# Side-chain swaps in a minibinder against a DUF4189 domain-containing protein

The target was a DUF4189 domain-containing protein from Alphaproteobacteria.

Target sequence: MKPDSKLRAIVVAGIILALPDCAHAFDLAGAWATSAGQCGKVFARKGRANQVTFTNFSGVYGGGFIAEADRLRGKFENCKIKSRKDDGKDLNIIVSCASGIMVSNVQFFLKVVDDDTITREFPGIEGMQVSYHRCKL

Starting binder sequence: DFVELFKKLSEEELEKIMKMMKEMFYKYFKNLMRQHGGGSPNDFEMFSQLEHLFRAIMEFIMAKLAKLQQ

Here is the predicted structure of the unmutated complex.
Amino acid sequence: MKPDSKLRAIVVAGIILALPDCAHAFDLAGAWATSAGQCGKVFARKGRANQVTFTNFSGVYGGGFIAEADRLRGKFENCKIKSRKDDGKDLNIIVSCASGIMVSNVQFFLKVVDDDTITREFPGIEGMQVSYHRCKL
Amino acid sequence: DFVELFKKLSEEELEKIMKMMKEMFYKYFKNLMRQHGGGSPNDFEMFSQLEHLFRAIMEFIMAKLAKLQQ
């Protein structure tokens, strides 16, 4: 047995014990469109990196957003995730959005419907909900 | 009716209408800022919040219209 085998075992066991406590309940990553049938009209892959981006007429087809690990990208702005709180199917995200010279905090009240469907709610505006569908691109 | 008219418009015409609505919103908000003495940090924050609300409303409307076209 190598002298450091017990140290490696301790480190692995420690990593395993620590990892489950940091997981979020829902993986928000992906390209989200407001109409499931319009994903190809809202998003395209471009460039050598095959990066997901917005089409020229994305807004006409209901628009959407691209969620990454630390940000939500819109067609005209980048929003850095400042906080995220998961409470069952409810997902409350505060972002800081930059659009040219303007920066603002925006709150997203999301409800998870299933792995590929979320709704955005607008507290104070009864009856206004926007459904987002994860696009397979 | 409005739904049938909306279905007849091209991508370019719809984008132009949305762009015109955005420009009208910006003109209206600029006038509102002048009435408040505009240019303070609080005024820019209010403008940004209103812009995000306008974008959310446009997404809501366009999502409804896209669903009706299916």

All structures and effects described here were predicted by computation, and none was tested experimentally.

## Glu11→His

Binder Glu11, in helix 2, lay against target Phe57 and Tyr61 and hydrogen-bonded to Tyr61. With histidine there, predicted binding went down relative to the starting design. The candidate had no reliable binding pose, leaving the cause unclear.

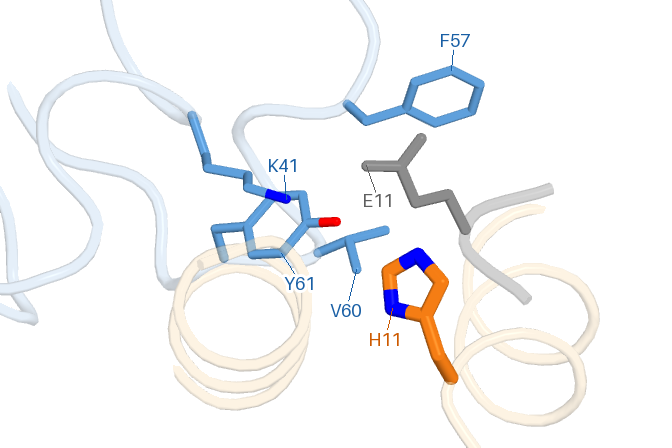
Glu11→His overlaid on the earlier pose, with the old side chain gray, the new one orange and target Lys41, Phe57, Val60 and Tyr61 blue. Throughout, dashed lines are the polar contacts of just the one model drawn; some don't hold up in repeat predictions, and the text doesn't count them.

## Glu12→Arg and Arg55→Lys

Binder Glu12 touched target Phe57, while Arg55, in helix 3, formed a salt bridge with target Glu77. When evaluated together, the swaps hurt predicted binding. No dependable pose emerged, and neither the charge reversal nor the shorter cation could be singled out.

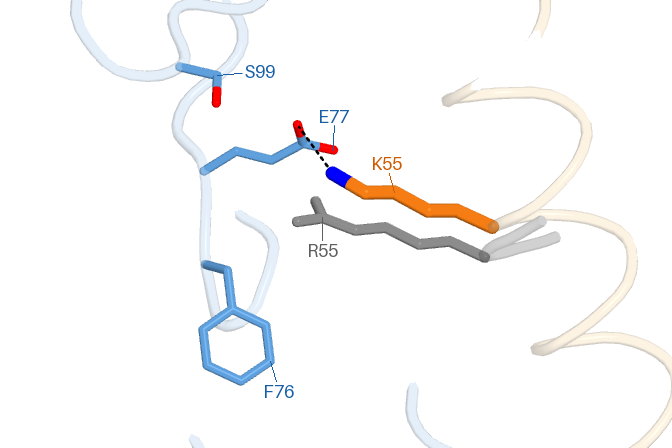
Arg55→Lys with target Phe76, Glu77 and Ser99.

## Phe60→Lys

Binder Phe60, in helix 3, rested on target Met128 and Val130. Once it became lysine, the modelled interaction was undermined. The pose was uncertain, but a charged chain probably covered this nonpolar patch less well than a broad ring.

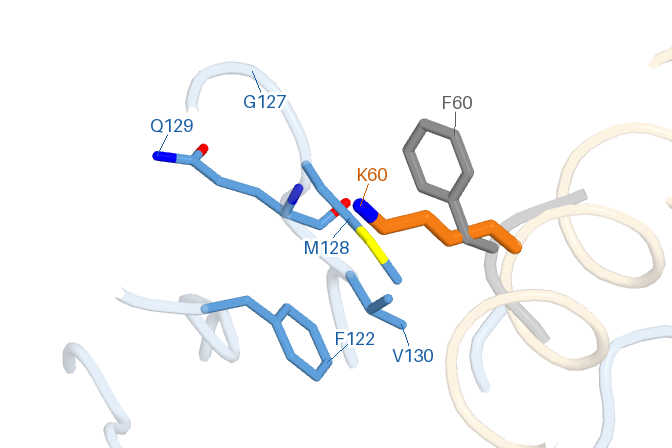
Phe60→Lys overlaid on the earlier pose, with target Phe122, Gly127, Met128, Gln129 and Val130.

## Glu15→Met and Met18→Ala

In binder helix 2, Glu15 contacted target Phe57, and Met18 covered target Gly59 and Val60. Predicted binding fell with this pair. The candidate could not be placed confidently on the target. Alanine may have left a gap, but the swaps were not separated.

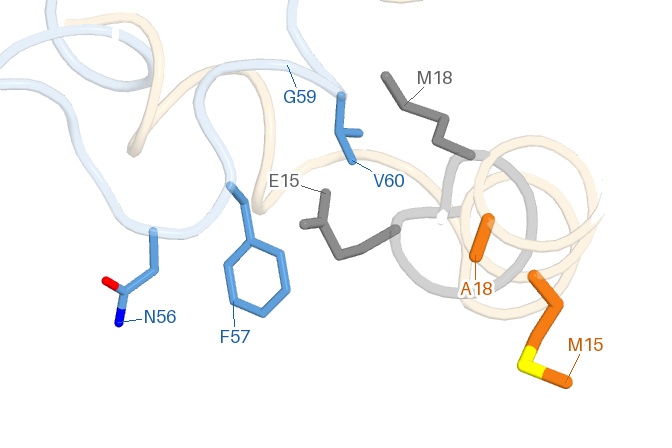
Glu15→Met and Met18→Ala overlaid on the earlier pose, with target Asn56, Phe57, Gly59 and Val60.

## Lys22→Arg

Binder Lys22, in helix 2, only grazed target Phe76. Substituting arginine helped predicted binding, and this candidate became the current lead. Arg22 lay against Phe76, plausibly because its flat guanidinium group suited an aromatic ring better than lysine's small tip.

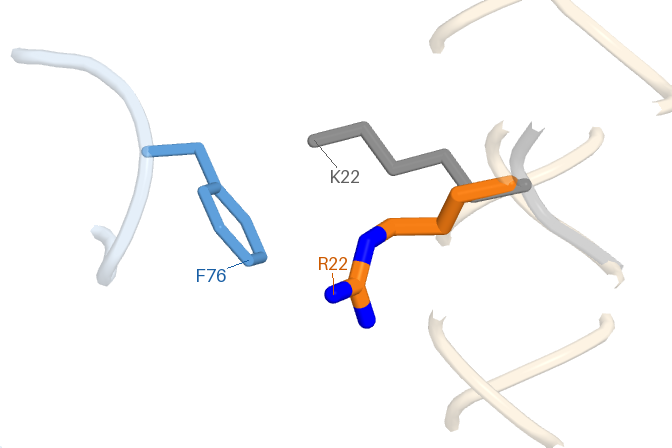
Lys22→Arg with target Phe76.

## Ser48→Gly and Glu51→Leu

In binder helix 3, Ser48 hydrogen-bonded to target Ser104, while Glu51 had no consistent target contact. Once both swaps were made, the modelled interaction was greatly strengthened, and both were carried forward.

Gly48 only brushed target Met102 and Ser104, and Leu51 brushed target Ser99. However, binder Glu45 now packed against Ser104 and hydrogen-bonded to the backbone of target Asn105, while binder Phe47 regained its starting contact with Met102. Removing a side chain and a charge may have let the helix settle more favorably, though neither swap could be credited alone.

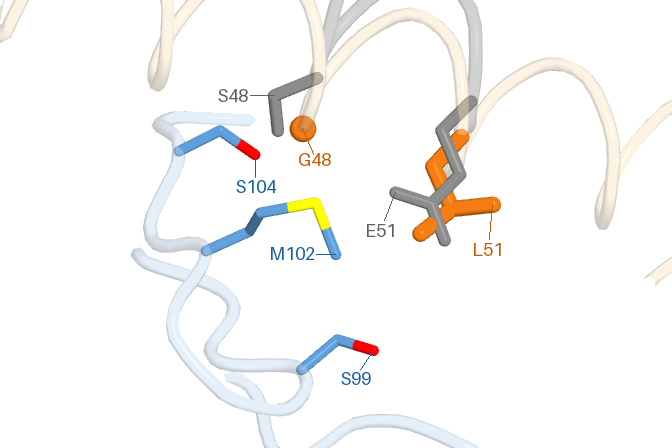
Ser48→Gly and Glu51→Leu with target Ser99, Met102 and Ser104.

## Lys19→Glu

Binder Lys19, in helix 2, made no lasting target contact. With glutamate, predicted binding stayed put, and the current lead was retained. Glu19 also stayed clear of the target, which probably explained the tolerance. Elsewhere, binder Ala66 reached target Tyr61, and binder Phe60 lost contact with target Gln129.

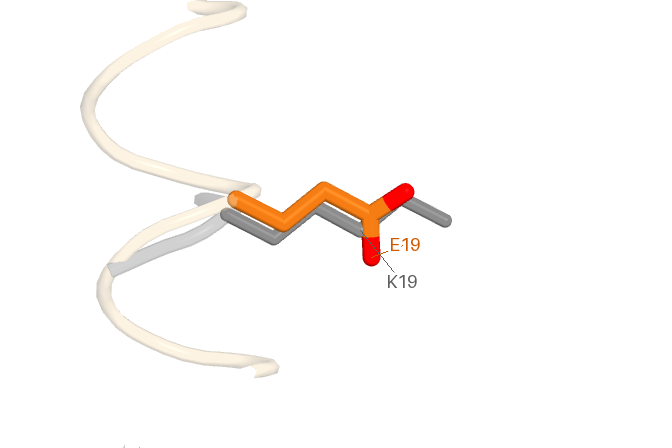
Lys19→Glu, with no target residue close enough to be drawn.

## Ala56→Ile

Binder Ala56, in helix 3, sat against target Phe122. Isoleucine neither helped nor hurt predicted binding and was not kept. Ile56 still touched Phe122, now joined by binder Leu53, but binder Glu59 lost its hydrogen bonds to target Tyr132 and the Gly64 backbone. Added packing may have been offset by these polar losses.

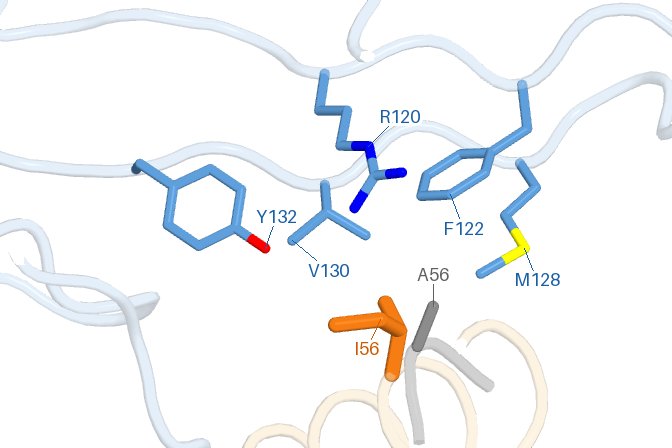
Ala56→Ile with target Arg120, Phe122, Met128, Val130 and Tyr132.

## Ala66→Val

Binder Ala66, late in helix 3, had no steady target contact in the current lead. Once valine was introduced, the modelled interaction was strengthened, and the candidate became the current lead. Val66 packed against target Gln38 and Tyr61, suggesting that its extra methyl groups bridged a gap left by alanine.

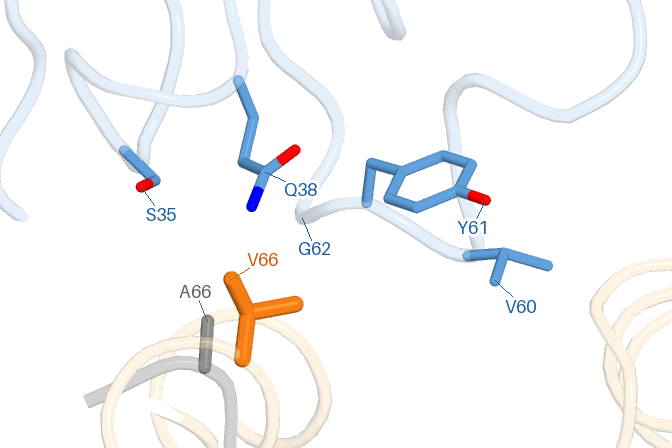
Ala66→Val with target Ser35, Gln38, Val60, Tyr61 and Gly62.

## Glu11→Asp and Glu45→Asn

Binder Glu11 engaged target Phe57 and Tyr61, while binder Glu45 touched target Ser104 and hydrogen-bonded to the Asn105 backbone. Predicted binding dropped sharply with these swaps. Both shorter residues kept the same contacts, including the hydrogen bonds, so the contacts did not explain the loss.

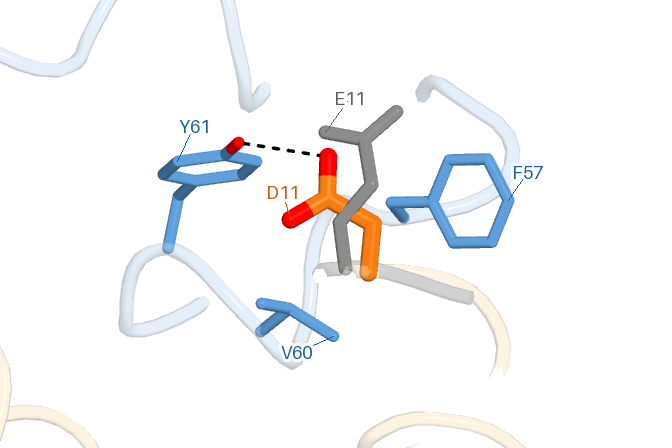
Glu11→Asp with target Phe57, Val60 and Tyr61.

## Arg22→Phe

Binder Arg22 leaned on target Phe76. On evaluation, phenylalanine made little difference to predicted binding and was not adopted.

Phe22 had no steady target contact. Binder Arg55 lost its bonds to target Glu77 and Ser99, and binder His52 no longer packed against target Arg120. Possibly in compensation, binder Glu15 formed a salt bridge with target Lys75, and binder Leu53 reached target Phe122.

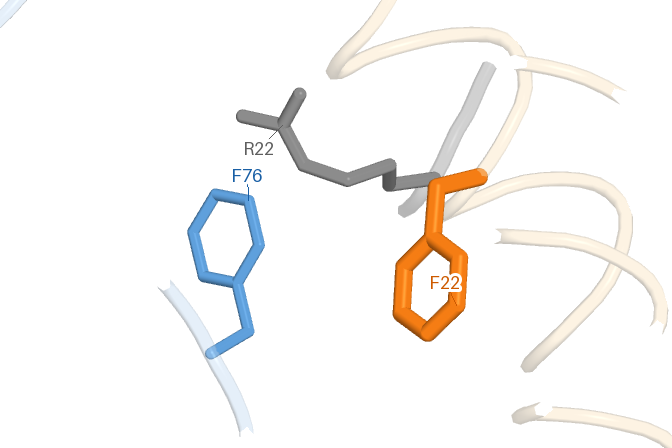
Arg22→Phe with target Phe76.

## Lys19→Glu with Val66 present

Binder Lys19, still without a steady target contact, was again replaced by glutamate. The modelled interaction was preserved as in the current lead, which was retained. Glu19 found no partner either, consistent with a position outside the interface.

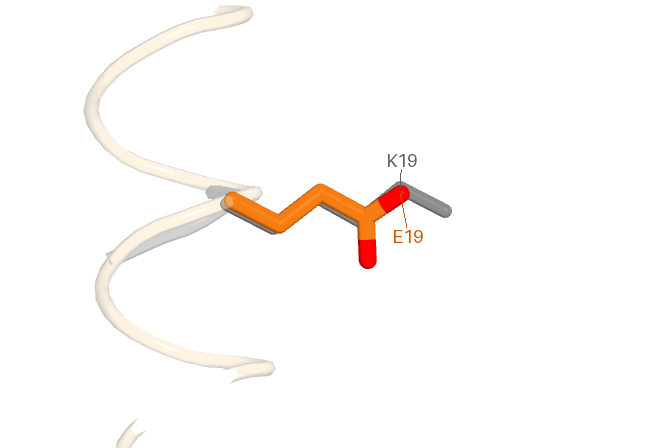
Lys19→Glu, with no target residue near enough to be shown.

## Glu15→Asn

Binder Glu15 lay against target Phe57. With asparagine, predicted binding fell steeply. Asn15 still touched Phe57, but binder Glu11 and Glu12 no longer packed against that ring, and binder Met18 lost target Gly59. Glutamate's combination of length and charge may have helped seat this stretch of helix 2.

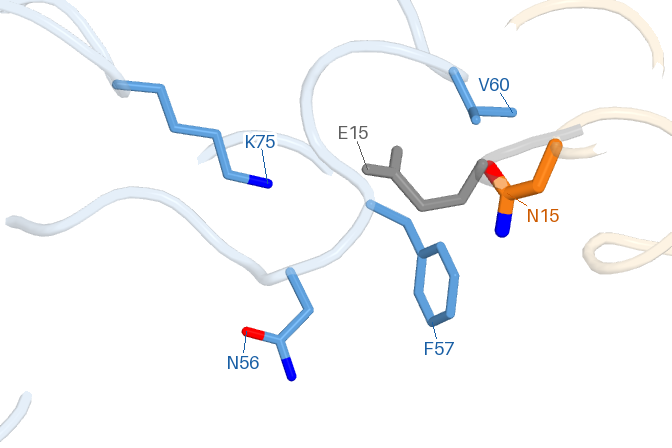
Glu15→Asn with target Asn56, Phe57, Val60 and Lys75.

## Glu11→Pro

Binder Glu11 packed against target Phe57 and Tyr61 and hydrogen-bonded to the latter. Proline neither improved nor harmed predicted binding and was not carried forward. Pro11 touched both rings without the hydrogen bond, suggesting that the bond was dispensable. Proline is also often tolerated near the start of a helix.

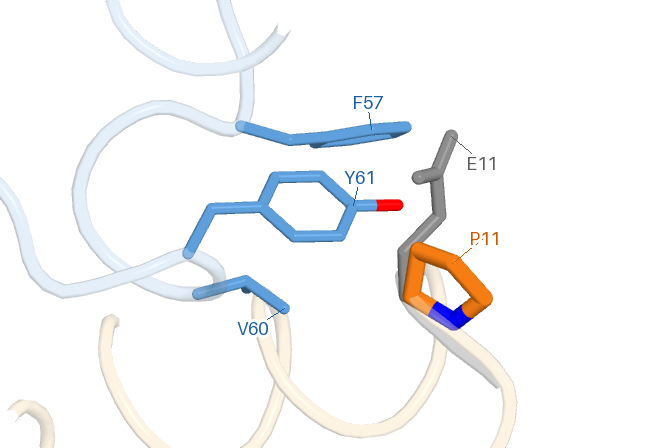
Glu11→Pro with target Phe57, Val60 and Tyr61.

## Gln49→Asn

Binder Gln49, in helix 3, hydrogen-bonded to the backbone of target Asn105. Once it was shortened to asparagine, the modelled interaction was weakened.

Asn49 only grazed target Ser104 and Asn105, and binder Glu45 lost its hold on both. Binder His52 traded target Phe108 for Cys97. The shorter amide probably could not reach the strand's backbone, loosening its neighbors too.

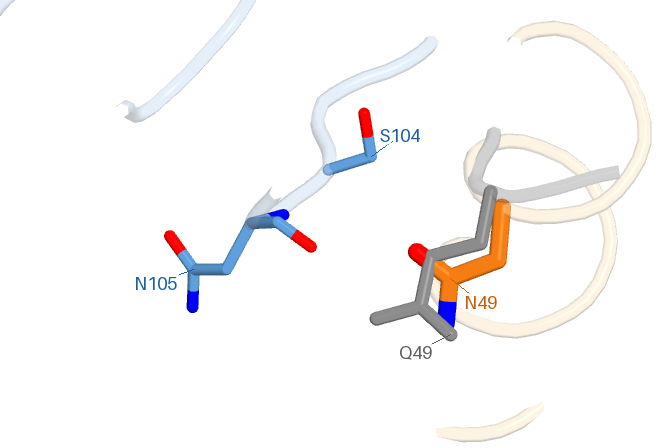
Gln49→Asn with target Ser104 and Asn105.

## Glu11→Asp

Binder Glu11, the partner of target Phe57 and Tyr61, was now changed to aspartate alone. Predicted binding went down. Asp11 kept the packing and the hydrogen bond, so the contacts offered no explanation. The decline was smaller than when Glu45→Asn accompanied it, implying that the latter swap had added to the loss.

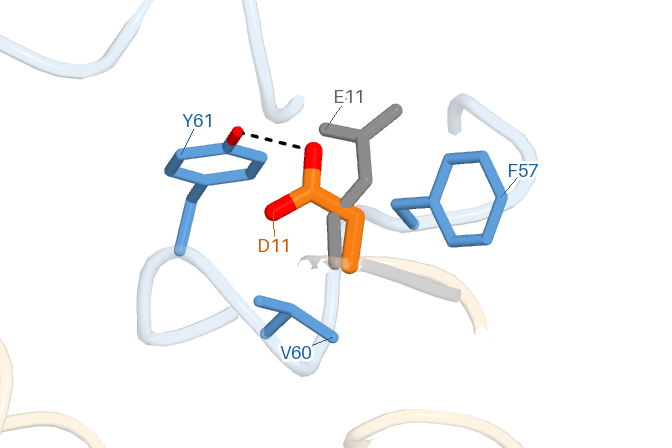
Glu11→Asp with target Phe57, Val60 and Tyr61.

## Arg22→Ile

Binder Arg22, which rested on target Phe76, was next replaced by isoleucine. This hurt predicted binding.

As with phenylalanine, the Phe76 contact disappeared, as did the salt bridge between binder Arg55 and target Glu77, and the same contacts with target Lys75 and Phe122 appeared. Here binder Phe44 also lost target Met102, which might account for the poorer result, although the contacts did not settle the question.

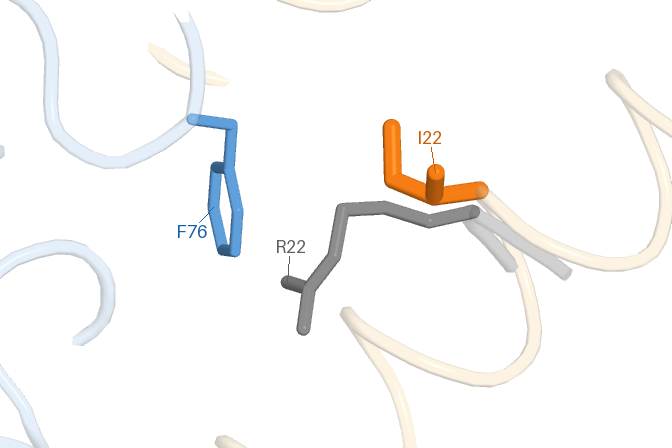
Arg22→Ile with target Phe76.

## Phe60→Leu

Binder Phe60 spanned target Met128, Gln129 and Val130 in the current lead. Once leucine took its place, the modelled interaction was undermined. Leu60 reached only Val130. Together with the lysine result, this suggested that the site needed a broad ring as well as hydrophobicity.

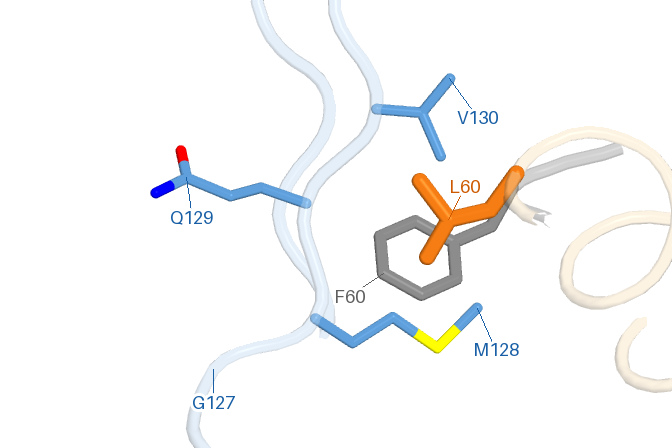
Phe60→Leu with target Gly127, Met128, Gln129 and Val130.

## Final design and target preferences

The best design carried Lys22→Arg, Ser48→Gly, Glu51→Leu and Ala66→Val. It had a confidently modelled interface and far better predicted binding than the start.

Final binder sequence: DFVELFKKLSEEELEKIMKMMREMFYKYFKNLMRQHGGGSPNDFEMFGQLLHLFRAIMEFIMAKLVKLQQ

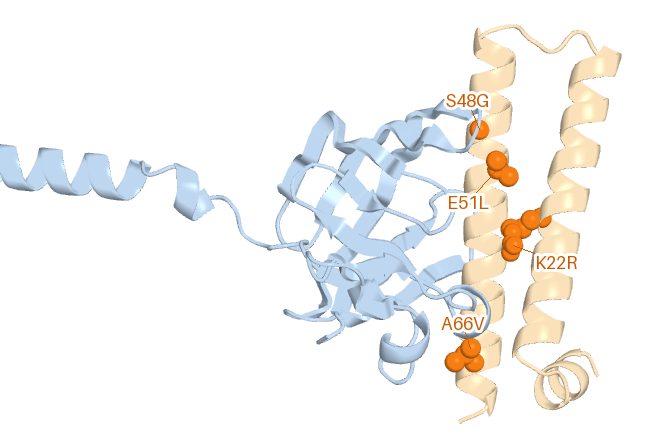
The final complex, with the target pale blue, the binder pale orange and side chains differing from the start as orange spheres.

On binder helix 2, the predictions favored Glu15 against target Phe57 and arginine at 22 against target Phe76, although phenylalanine at 22 scored about as well without that contact. Position 11 accepted glutamate or proline, and position 19 either charge. Binder Leu14, Met18 and Met62 covered target Val60, but none was varied alone.

On helix 3, they favored Phe60 across target Met128 to Val130, Val66 against target Gln38 and Tyr61, and Gly48 paired with Leu51. Long polar side chains, Gln49 and probably Glu45, suited the backbone of target Asn105. Binder His52 and Arg55 engaged target Glu77, and binder Glu59 bonded to target Tyr132, though their individual importance was not established. Alanine sufficed at 56.

The predictions argued against histidine or aspartate at 11, isoleucine at 22, and lysine or leucine at 60, as well as the pairs Glu12→Arg with Arg55→Lys and Glu15→Met with Met18→Ala. They also disfavored shortening the long polar side chains to asparagine at 15, 49 and probably 45.